# An Antibody Fv at the Histidine Site of an RNA-Binding Protein

A histidine on a helix is the most distinctive residue of this site on the target, the RNA-binding protein SAMN04488025_12223 from Bacillota. The binder is an antibody Fv. All structures and outcomes described here are computed predictions, not experimental measurements.

Target sequence: MSYEKVKEAKSLLIGTKQTKKAIEQGKVQEVVVAQDADQHVISPVISMCRNRGIAVTYVDSMKELGKACGIEVGAATAAILKE

Starting binder: VH: QVQLQQSGPRLVRPSQTLSLTCAISGDSVTSSSASWNWIRQSPSRGLEWLGYTLYNDEWFNDYAVSVKSRITVNPDTSRNQFTLQLNSVTPEDTALYYCARVDSEGKIDYWGQGTLVTVSS VL: QSALTQPASVSGSPGQSITISCTGTSSNIGGNNLVSWYQQHPDKAPKVLLYYVSKRASGVSSRFSGSKSGNTASLTISGLQAEDQADYHCSSYDAEEPFVFGGGTKLTVL

In silico complex, binder last:
Amino acid sequence: MSYEKVKEAKSLLIGTKQTKKAIEQGKVQEVVVAQDADQHVISPVISMCRNRGIAVTYVDSMKELGKACGIEVGAATAAILKE
Amino acid sequence: QVQLQQSGPRLVRPSQTLSLTCAISGDSVTSSSASWNWIRQSPSRGLEWLGYTLYNDEWFNDYAVSVKSRITVNPDTSRNQFTLQLNSVTPEDTALYYCARVDSEGKIDYWGQGTLVTVSS
Amino acid sequence: QSALTQPASVSGSPGQSITISCTGTSSNIGGNNLVSWYQQHPDKAPKVLLYYVSKRASGVSSRFSGSKSGNTASLTISGLQAEDQADYHCSSYDAEEPFVFGGGTKLTVL
């Protein structure tokens, strides 16, 4: 269950801007992206992860990803931080 | 209506650099909802995505694993164009090259007319 | 060869239904729903038919439908017409790059 990784994460950043910044800082273990998000928005995050060997997990819904993150709005990305 | 017009040479010698240009009308290379892509097609490999350039507060690029060491895709905002540069070509790079737009839903929705590039001595 | 496996050719008679398969792995078709189908007539650029597995692009006939199960996506064309004779390409997002393609399927309408 792809959403389970998000629900179980000890340290999580929500949103593409924060995720990009955390990736640049080397703080990210894994990123989860919602497939129904604007591809122009998530493509940079995916590319940054790919270039740095960071795992990317795809989920089908921004709405469900937001819910898994514990917020009342959809989320395009969630970054699972290194411990 | 978006249109993509390609230009560039059709014959390139082995070890040289293949350079193609794609001019955009009806949209902007800095569009907040699109990425600008190169895709090639050959009988032996079918369609292959090569790379993109994309503007979102800054420029981003990504490239296919198979060509990553030899490829550059660059925007030209003043001419509303983007280019492909593929270095050190071999006959295996012979293909029909397309530029293409990918929209916010991930569709490859507009394609250039295609440029058949032959790499041969 | 191609990251996704399609049959090289399929054929059907006018009015019939046909299905074209596209098989990948858990890193692409099995792992996401960013699966698209493209139609290509001779000497033309490809044209998007379906995206996100089953959504039809604007202006595409409801005769075209898509589905997936596990690592295999399917394009179904019902009410086959002569104009449907073309090459068909599947694509998917992949863990290593945003687009991987099948080798293409030549559809012949007999």

Binder residues carry the prefix H: or L: for the heavy or light chain, and target residues carry none. Numbering is sequential along each chain and follows no antibody convention. Each mutant is made from, and compared with, the best design so far, called the reference.

In the starting complex, CDR-H1 and CDR-H2 gather around the histidine, His40. The heavy-chain framework meets Ser47, Arg50 and Asn51 farther along the helix, while the light chain reaches Gln35, Gln39 and Tyr58.

## The helix face and neighboring glutamines

Mutant H:p.Leu54Asp. Predicted outcome: a large loss of affinity. In the reference, H:Leu54 rests against His40 and Pro44, whereas the mutant cannot be placed reliably on the target. A carboxylate is costly to strip of water and probably makes a poor substitute for a hydrocarbon against these rings.

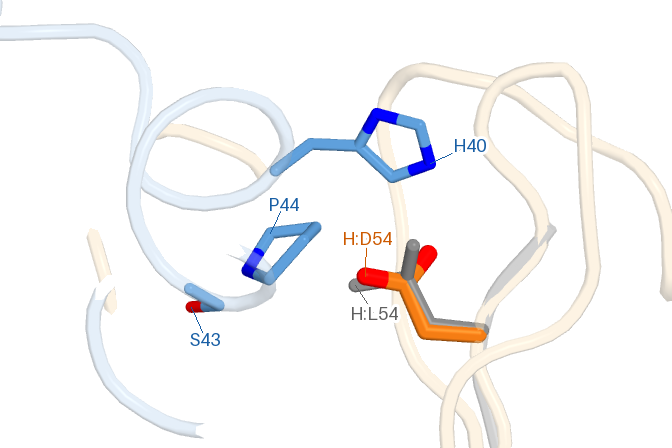
H:p.Leu54Asp laid onto the reference pose beside His40, Ser43 and Pro44, with the old side chain gray, the new one orange and target residues blue. In every panel, a dashed line is a polar contact in that particular model; a bond that most other predictions lack is treated as absent in the text.

The binder is changed by L:p.Leu34Gln. What follows for predicted binding is enhancement. Glutamine retains the leucine's packing against Gln39 and adds a hydrogen bond to the backbone of Gln35. That bond plausibly outweighs the loss of contact between L:Tyr93 and Ile46. This mutant becomes the reference.

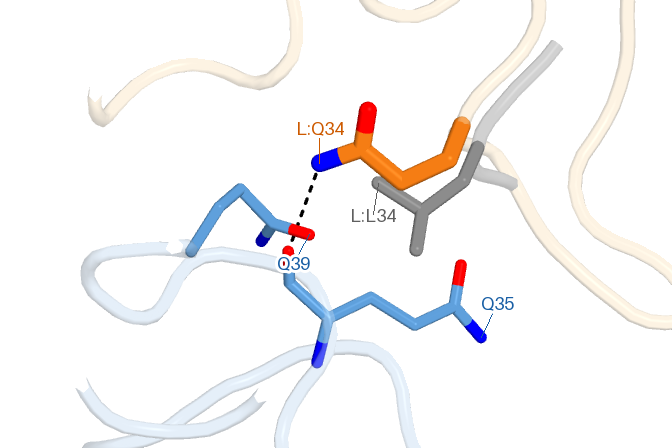
L:p.Leu34Gln with Gln35 and Gln39.

It is H:p.Leu54Thr + L:p.Glu97Asp that is evaluated next, and the result is modelled as a much looser binder than the reference. H:Thr54 exchanges packing against His40 and Pro44 for a hydrogen bond to His40. L:Asp97 forms a salt bridge with Arg50, which the glutamate only grazes. The new polar contacts seem not to repay the lost packing, although the replacements are not separated here.

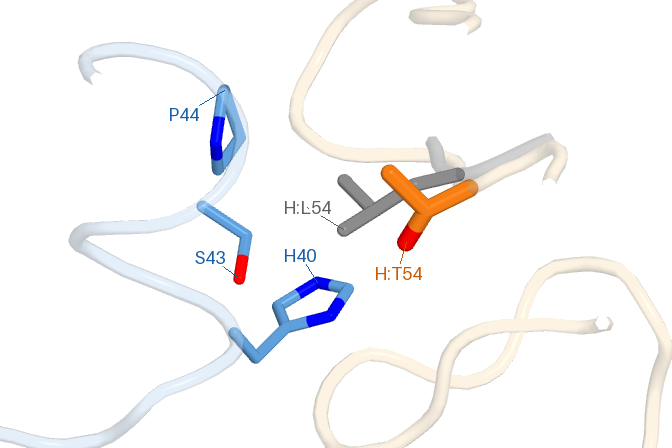
H:p.Leu54Thr with His40, Ser43 and Pro44.

## The loops around Gln35, Gln39 and Tyr58

Put simply, H:p.Ser32Gly + L:p.Tyr52Asn is expected to make the binder stick far less tightly. In the reference, the H:Ser32 backbone bonds to His40, while L:Tyr52 lies against Gln35 and Asp36 and bonds to the Asp60 backbone. The mutant yields no dependable complex. Glycine may loosen its loop, and asparagine lacks the reach of tyrosine, so either could be responsible.

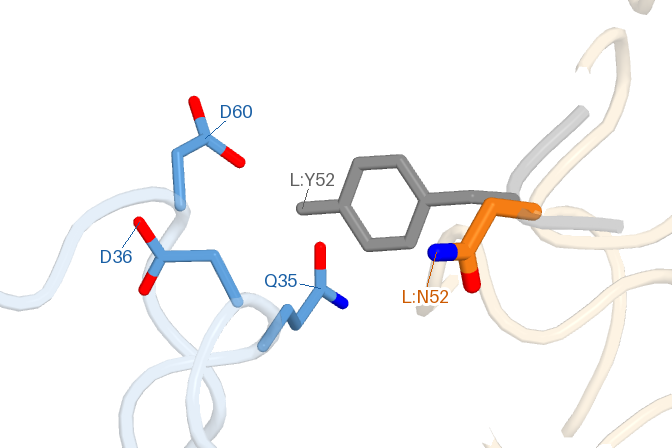
L:p.Tyr52Asn with Gln35, Asp36 and Asp60.

Mutant H:p.Asp103Glu. Predicted outcome: a steep fall in affinity. H:Asp103, in CDR-H3, makes only marginal contact with Gln39, yet lengthening it by a methylene leaves the binding geometry uncertain. The contacts do not explain this sensitivity.

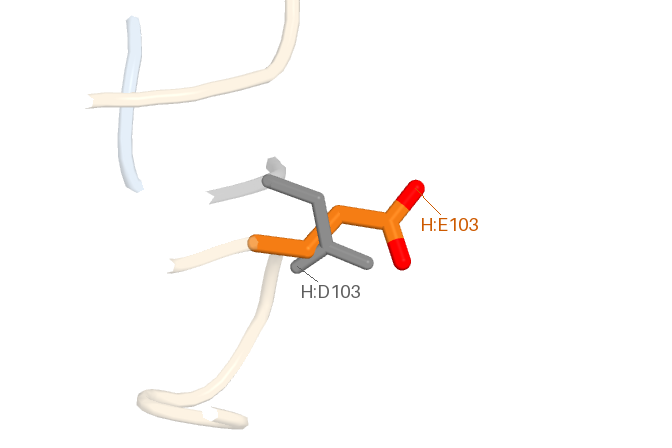
H:p.Asp103Glu, with no target residue near enough to be drawn.

The replacement is now L:p.Asn32Tyr, and what follows for computed binding is severe impairment. The CDR-L1 asparagine merely brushes Gln35 in the reference, and with tyrosine no trustworthy arrangement emerges. The ring may be too bulky, since a light contact need not imply spare room.

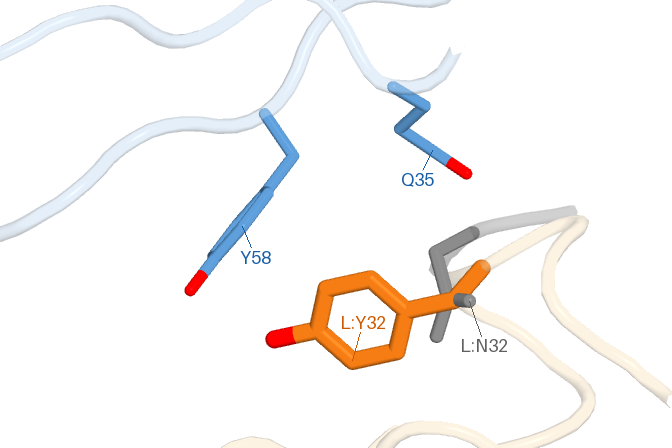
L:p.Asn32Tyr with Gln35 and Tyr58.

Under evaluation next is L:p.Gly31Leu + L:p.Glu96Lys, and it is predicted to bind more tightly than the reference. Where glycine hardly reaches Gln35 or Tyr58, L:Leu31 settles against Tyr58. Position L:96 keeps its backbone hydrogen bond to Arg50 despite the charge reversal. L:Tyr93 regains contact with Ile46 and loses a bond to Gln39. Covering the target's aromatic ring is a plausible benefit, but neither replacement is tested alone. Both enter the reference.

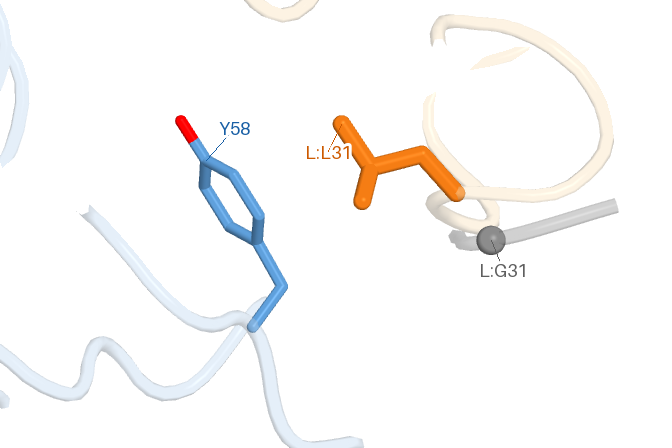
L:p.Gly31Leu with Tyr58.

## The heavy-chain surroundings of His40

In short, H:p.Asn56Thr + L:p.Lys96Asp makes the modelled binder hold less tightly. H:Asn56 leans on His40, whereas threonine only skims His40 and Lys20. L:Asp96 preserves the backbone bond to Arg50. H:Ser35 now engages His40, but the backbone bonds from H:Ser31 and H:Ser32 disappear, as does the bond from H:Tyr52 to Ser43. This rearrangement suggests a heavy-chain cause without proving one.

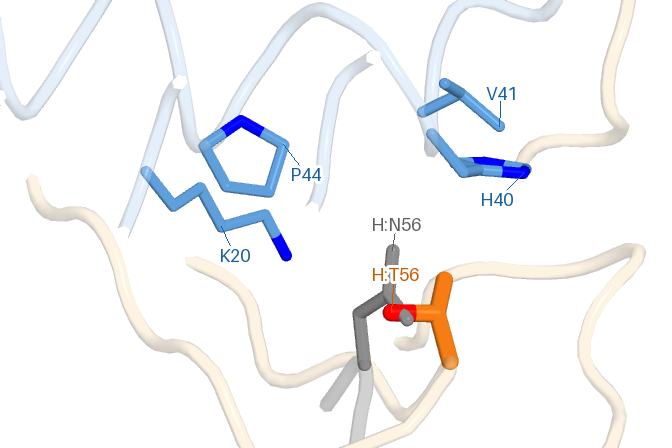
H:p.Asn56Thr with Lys20, His40, Val41 and Pro44.

Mutant H:p.Leu54Thr + L:p.Asn32Ser. Predicted outcome: a large loss of affinity. H:Thr54 again trades packing for a hydrogen bond to His40, while L:Ser32 gains a bond and closer contact with Gln35. A salt bridge appears between H:Asp57 and Lys17, but H:Ser31 and H:Tyr52 lose their bonds to the helix. Threonine has now fared badly with different partners, making it the likelier cause.

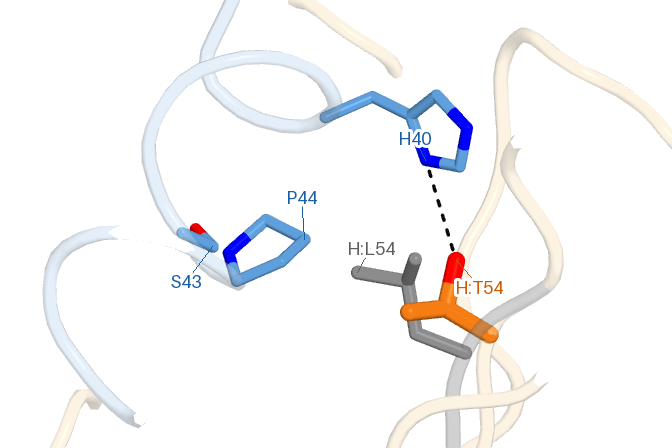
H:p.Leu54Thr beside His40, Ser43 and Pro44.

The binder is changed by H:p.Leu54Phe alone, and the predicted consequence is impaired binding. Like leucine, phenylalanine contacts His40 and Pro44. However, His40 exchanges its bonds to the H:Ser31 and H:Ser32 backbones for contact with H:Ser35, and H:Tyr52 loses its bond to Ser43. The larger ring appears to supply suitable chemistry while disturbing the fit of its neighbors.

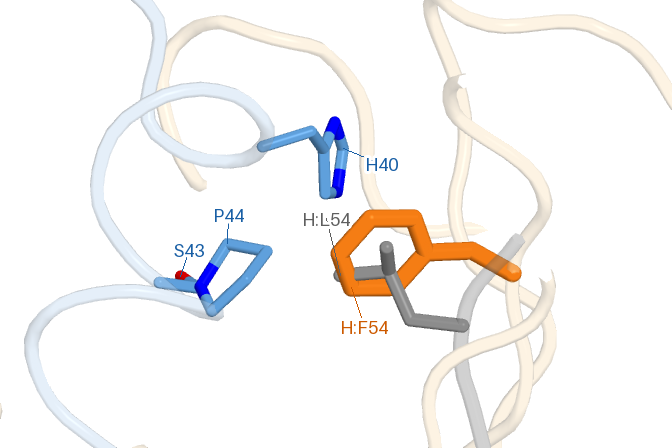
H:p.Leu54Phe with His40, Ser43 and Pro44.

It is H:p.Ser31Asn + H:p.Asn56Gln that is examined here, and the computed result is a far looser binder than the reference. H:Gln56 still packs against His40, but H:Asn31 has no lasting target contact in place of the serine's backbone bond. H:Ser32 and H:Tyr52 also lose hydrogen bonds, and His40 instead meets H:Ser35 and H:Val102. The histidine seems to be seated differently, through either replacement or both.

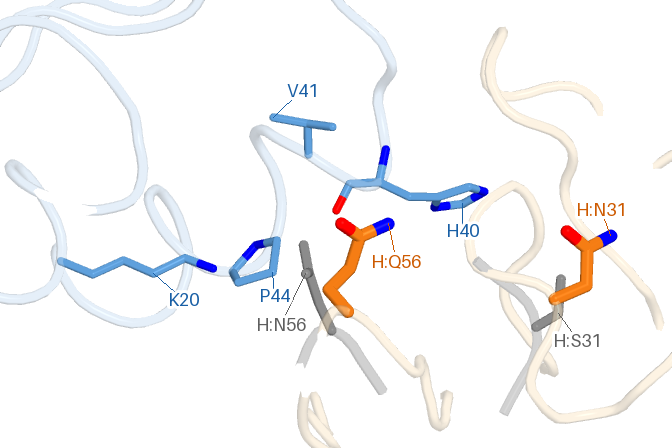
H:p.Ser31Asn + H:p.Asn56Gln with Lys20, His40, Val41 and Pro44.

## The light-chain patch over Tyr58

Put simply, L:p.Asn32Ile + L:p.Gln34Leu is predicted to make the binder stick much more tightly. L:Ile32 packs against Tyr58, replacing a faint contact with Gln35. The restored L:Leu34 gives up glutamine's hydrogen bond and lies against Gln35 and Gln39. L:Leu31 leaves Tyr58 and bonds to Gln35 through its backbone, L:Tyr93 loses its packing on Ile46 and Tyr58, and H:Asp62 fits more closely against Arg50.

Both replacements pass into the reference. Because glutamine is preferred at L:34 in the starting background, either isoleucine outweighs the cost of the reversion or the altered loop now suits leucine.

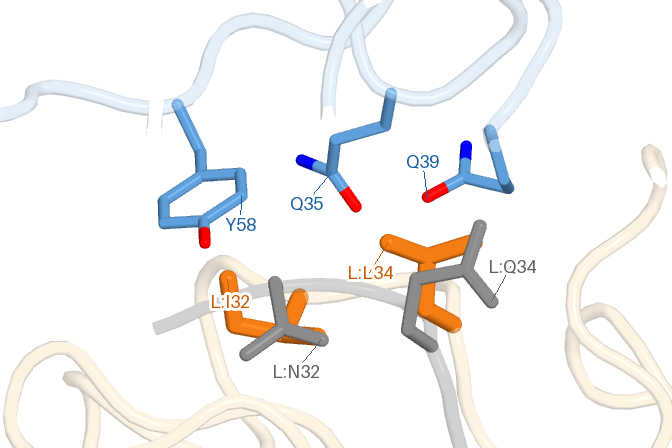
L:p.Asn32Ile + L:p.Gln34Leu with Gln35, Gln39 and Tyr58.

Mutant H:p.Ser33Arg + L:p.Tyr93Pro. Predicted outcome: loss of affinity. Position H:33 only grazes His40 before and after. L:Tyr93 has faint contact with Gln39 and Tyr58, and proline keeps only the latter. These contacts explain little, though proline might distort the CDR-L3 backbone.

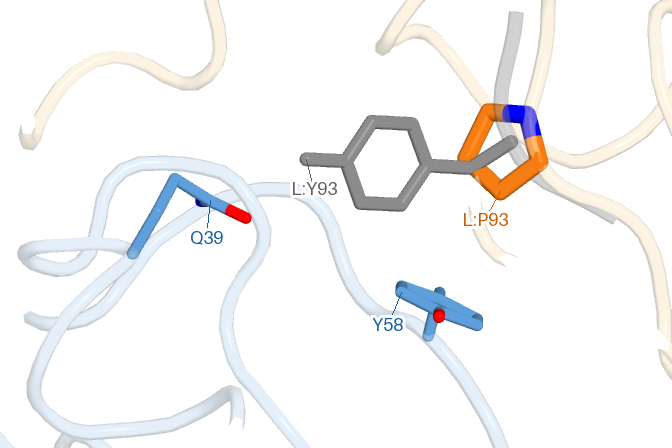
L:p.Tyr93Pro with Gln39 and Tyr58.

## The surface formed by Pro44 and His40

The current reference is changed by H:p.Leu54Phe. What follows for modelled binding is severe impairment. Phenylalanine again contacts His40 and Pro44, and again the H:Ser31 and H:Ser32 backbones release His40. Renewed packing of L:Tyr93 against Ile46 and Tyr58 does not compensate. The recurrence in another background supports a size limit at H:54.

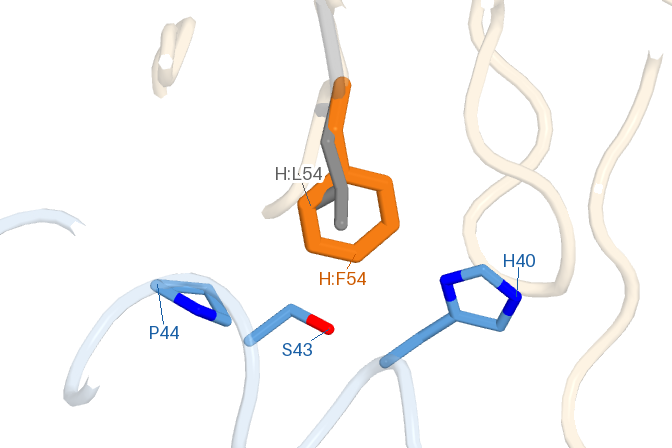
H:p.Leu54Phe beside His40, Ser43 and Pro44.

Evaluation turns to H:p.Phe60Val + L:p.Ile32Asn, which is predicted to bind much more loosely than the reference. H:Phe60 spans Lys20, Pro44 and Met48, whereas valine reaches only Pro44. L:Asn32 lies against Gln35 instead of Tyr58. In addition, H:Leu54 loses its packing on His40, and H:Tyr63 its backbone bond to Arg50. Both chains surrender nonpolar contact, so both may contribute.

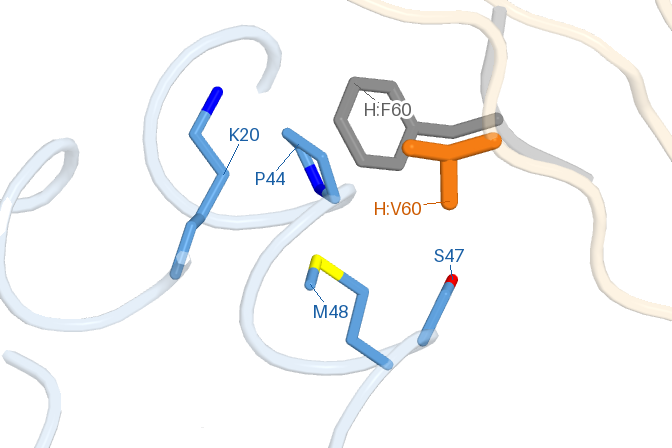
H:p.Phe60Val with Lys20, Pro44, Ser47 and Met48.

In plain terms, H:p.Leu54Val + L:p.Leu31Val is expected to make the binder hold far less tightly. The reference leucines supply packing against His40 and Pro44 and a backbone bond to Gln35, respectively. No reliable placement is found for the mutant. Valine is shorter and branches nearer the backbone, which could spoil the fit at either position.

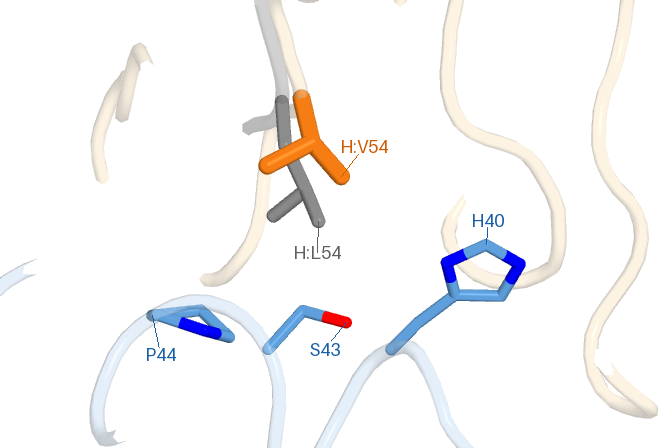
H:p.Leu54Val with His40, Ser43 and Pro44.

Mutant H:p.Ser31Leu + H:p.Ser32Lys. Predicted outcome: reduced affinity. H:Lys32 retains the backbone bond to His40 and adds packing, but H:Leu31 loses its bond and scarcely reaches the histidine. Although the replacements are not isolated, the result suggests that small side chains help this loop present its backbone to the target.

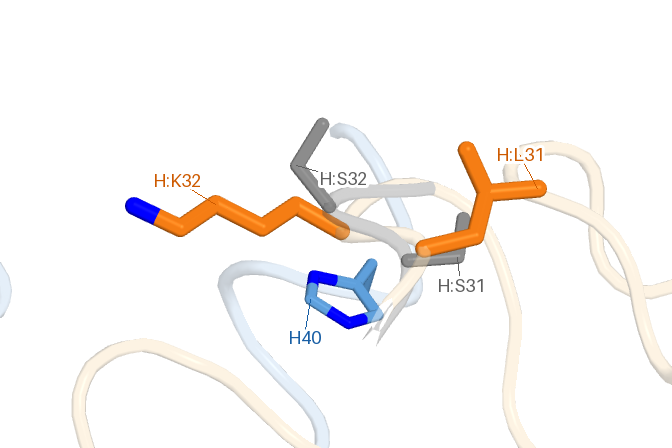
H:p.Ser31Leu + H:p.Ser32Lys with His40.

## The interface as a whole

The best design differs from the start by L:p.Gly31Leu + L:p.Asn32Ile + L:p.Glu96Lys, with L:34 back at leucine and the heavy chain unchanged. It is predicted to bind far more tightly than the starting Fv, and its interface is modelled with confidence.

Final binder: VH: QVQLQQSGPRLVRPSQTLSLTCAISGDSVTSSSASWNWIRQSPSRGLEWLGYTLYNDEWFNDYAVSVKSRITVNPDTSRNQFTLQLNSVTPEDTALYYCARVDSEGKIDYWGQGTLVTVSS VL: QSALTQPASVSGSPGQSITISCTGTSSNIGLINLVSWYQQHPDKAPKVLLYYVSKRASGVSSRFSGSKSGNTASLTISGLQAEDQADYHCSSYDAKEPFVFGGGTKLTVL

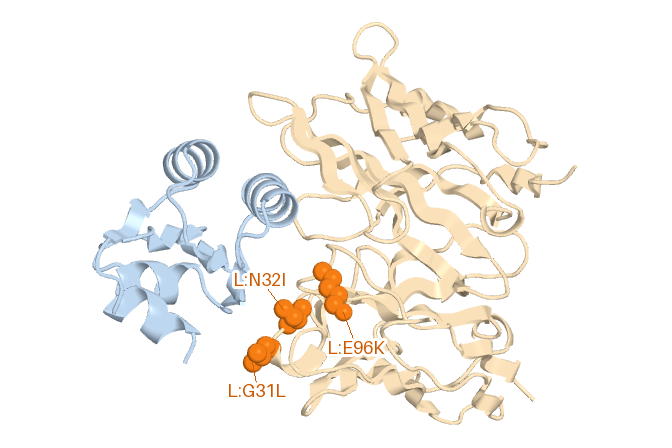
The final complex, with the target pale blue, the binder pale orange and side chains that differ from the start as orange spheres.

On the helix, the predictions favor closely fitted nonpolar side chains: leucine at H:54 against His40 and Pro44, and probably phenylalanine at H:60 reaching to Met48. Around His40 they favor keeping H:Asn56 and the small serines at H:31 and H:32, whose backbones bond to it. The best design also retains the bonds from H:Tyr52 to Ser43 and Ser47 and the salt bridge from H:Asp62 to Arg50, though neither binder position is varied.

In the light chain, the predictions favor aliphatic residues at L:31, L:32 and L:34 in combination, covering Gln35, Gln39 and Tyr58, with tyrosines retained at L:52 and L:93. Position L:96 holds Arg50 through its backbone whichever charge it carries.

They disfavor charged, polar, shorter or aromatic substitutes for H:Leu54, tyrosine at L:32 and glutamate at H:103. They also weigh against gaining a hydrogen bond or salt bridge at the expense of the packing and backbone contacts around His40.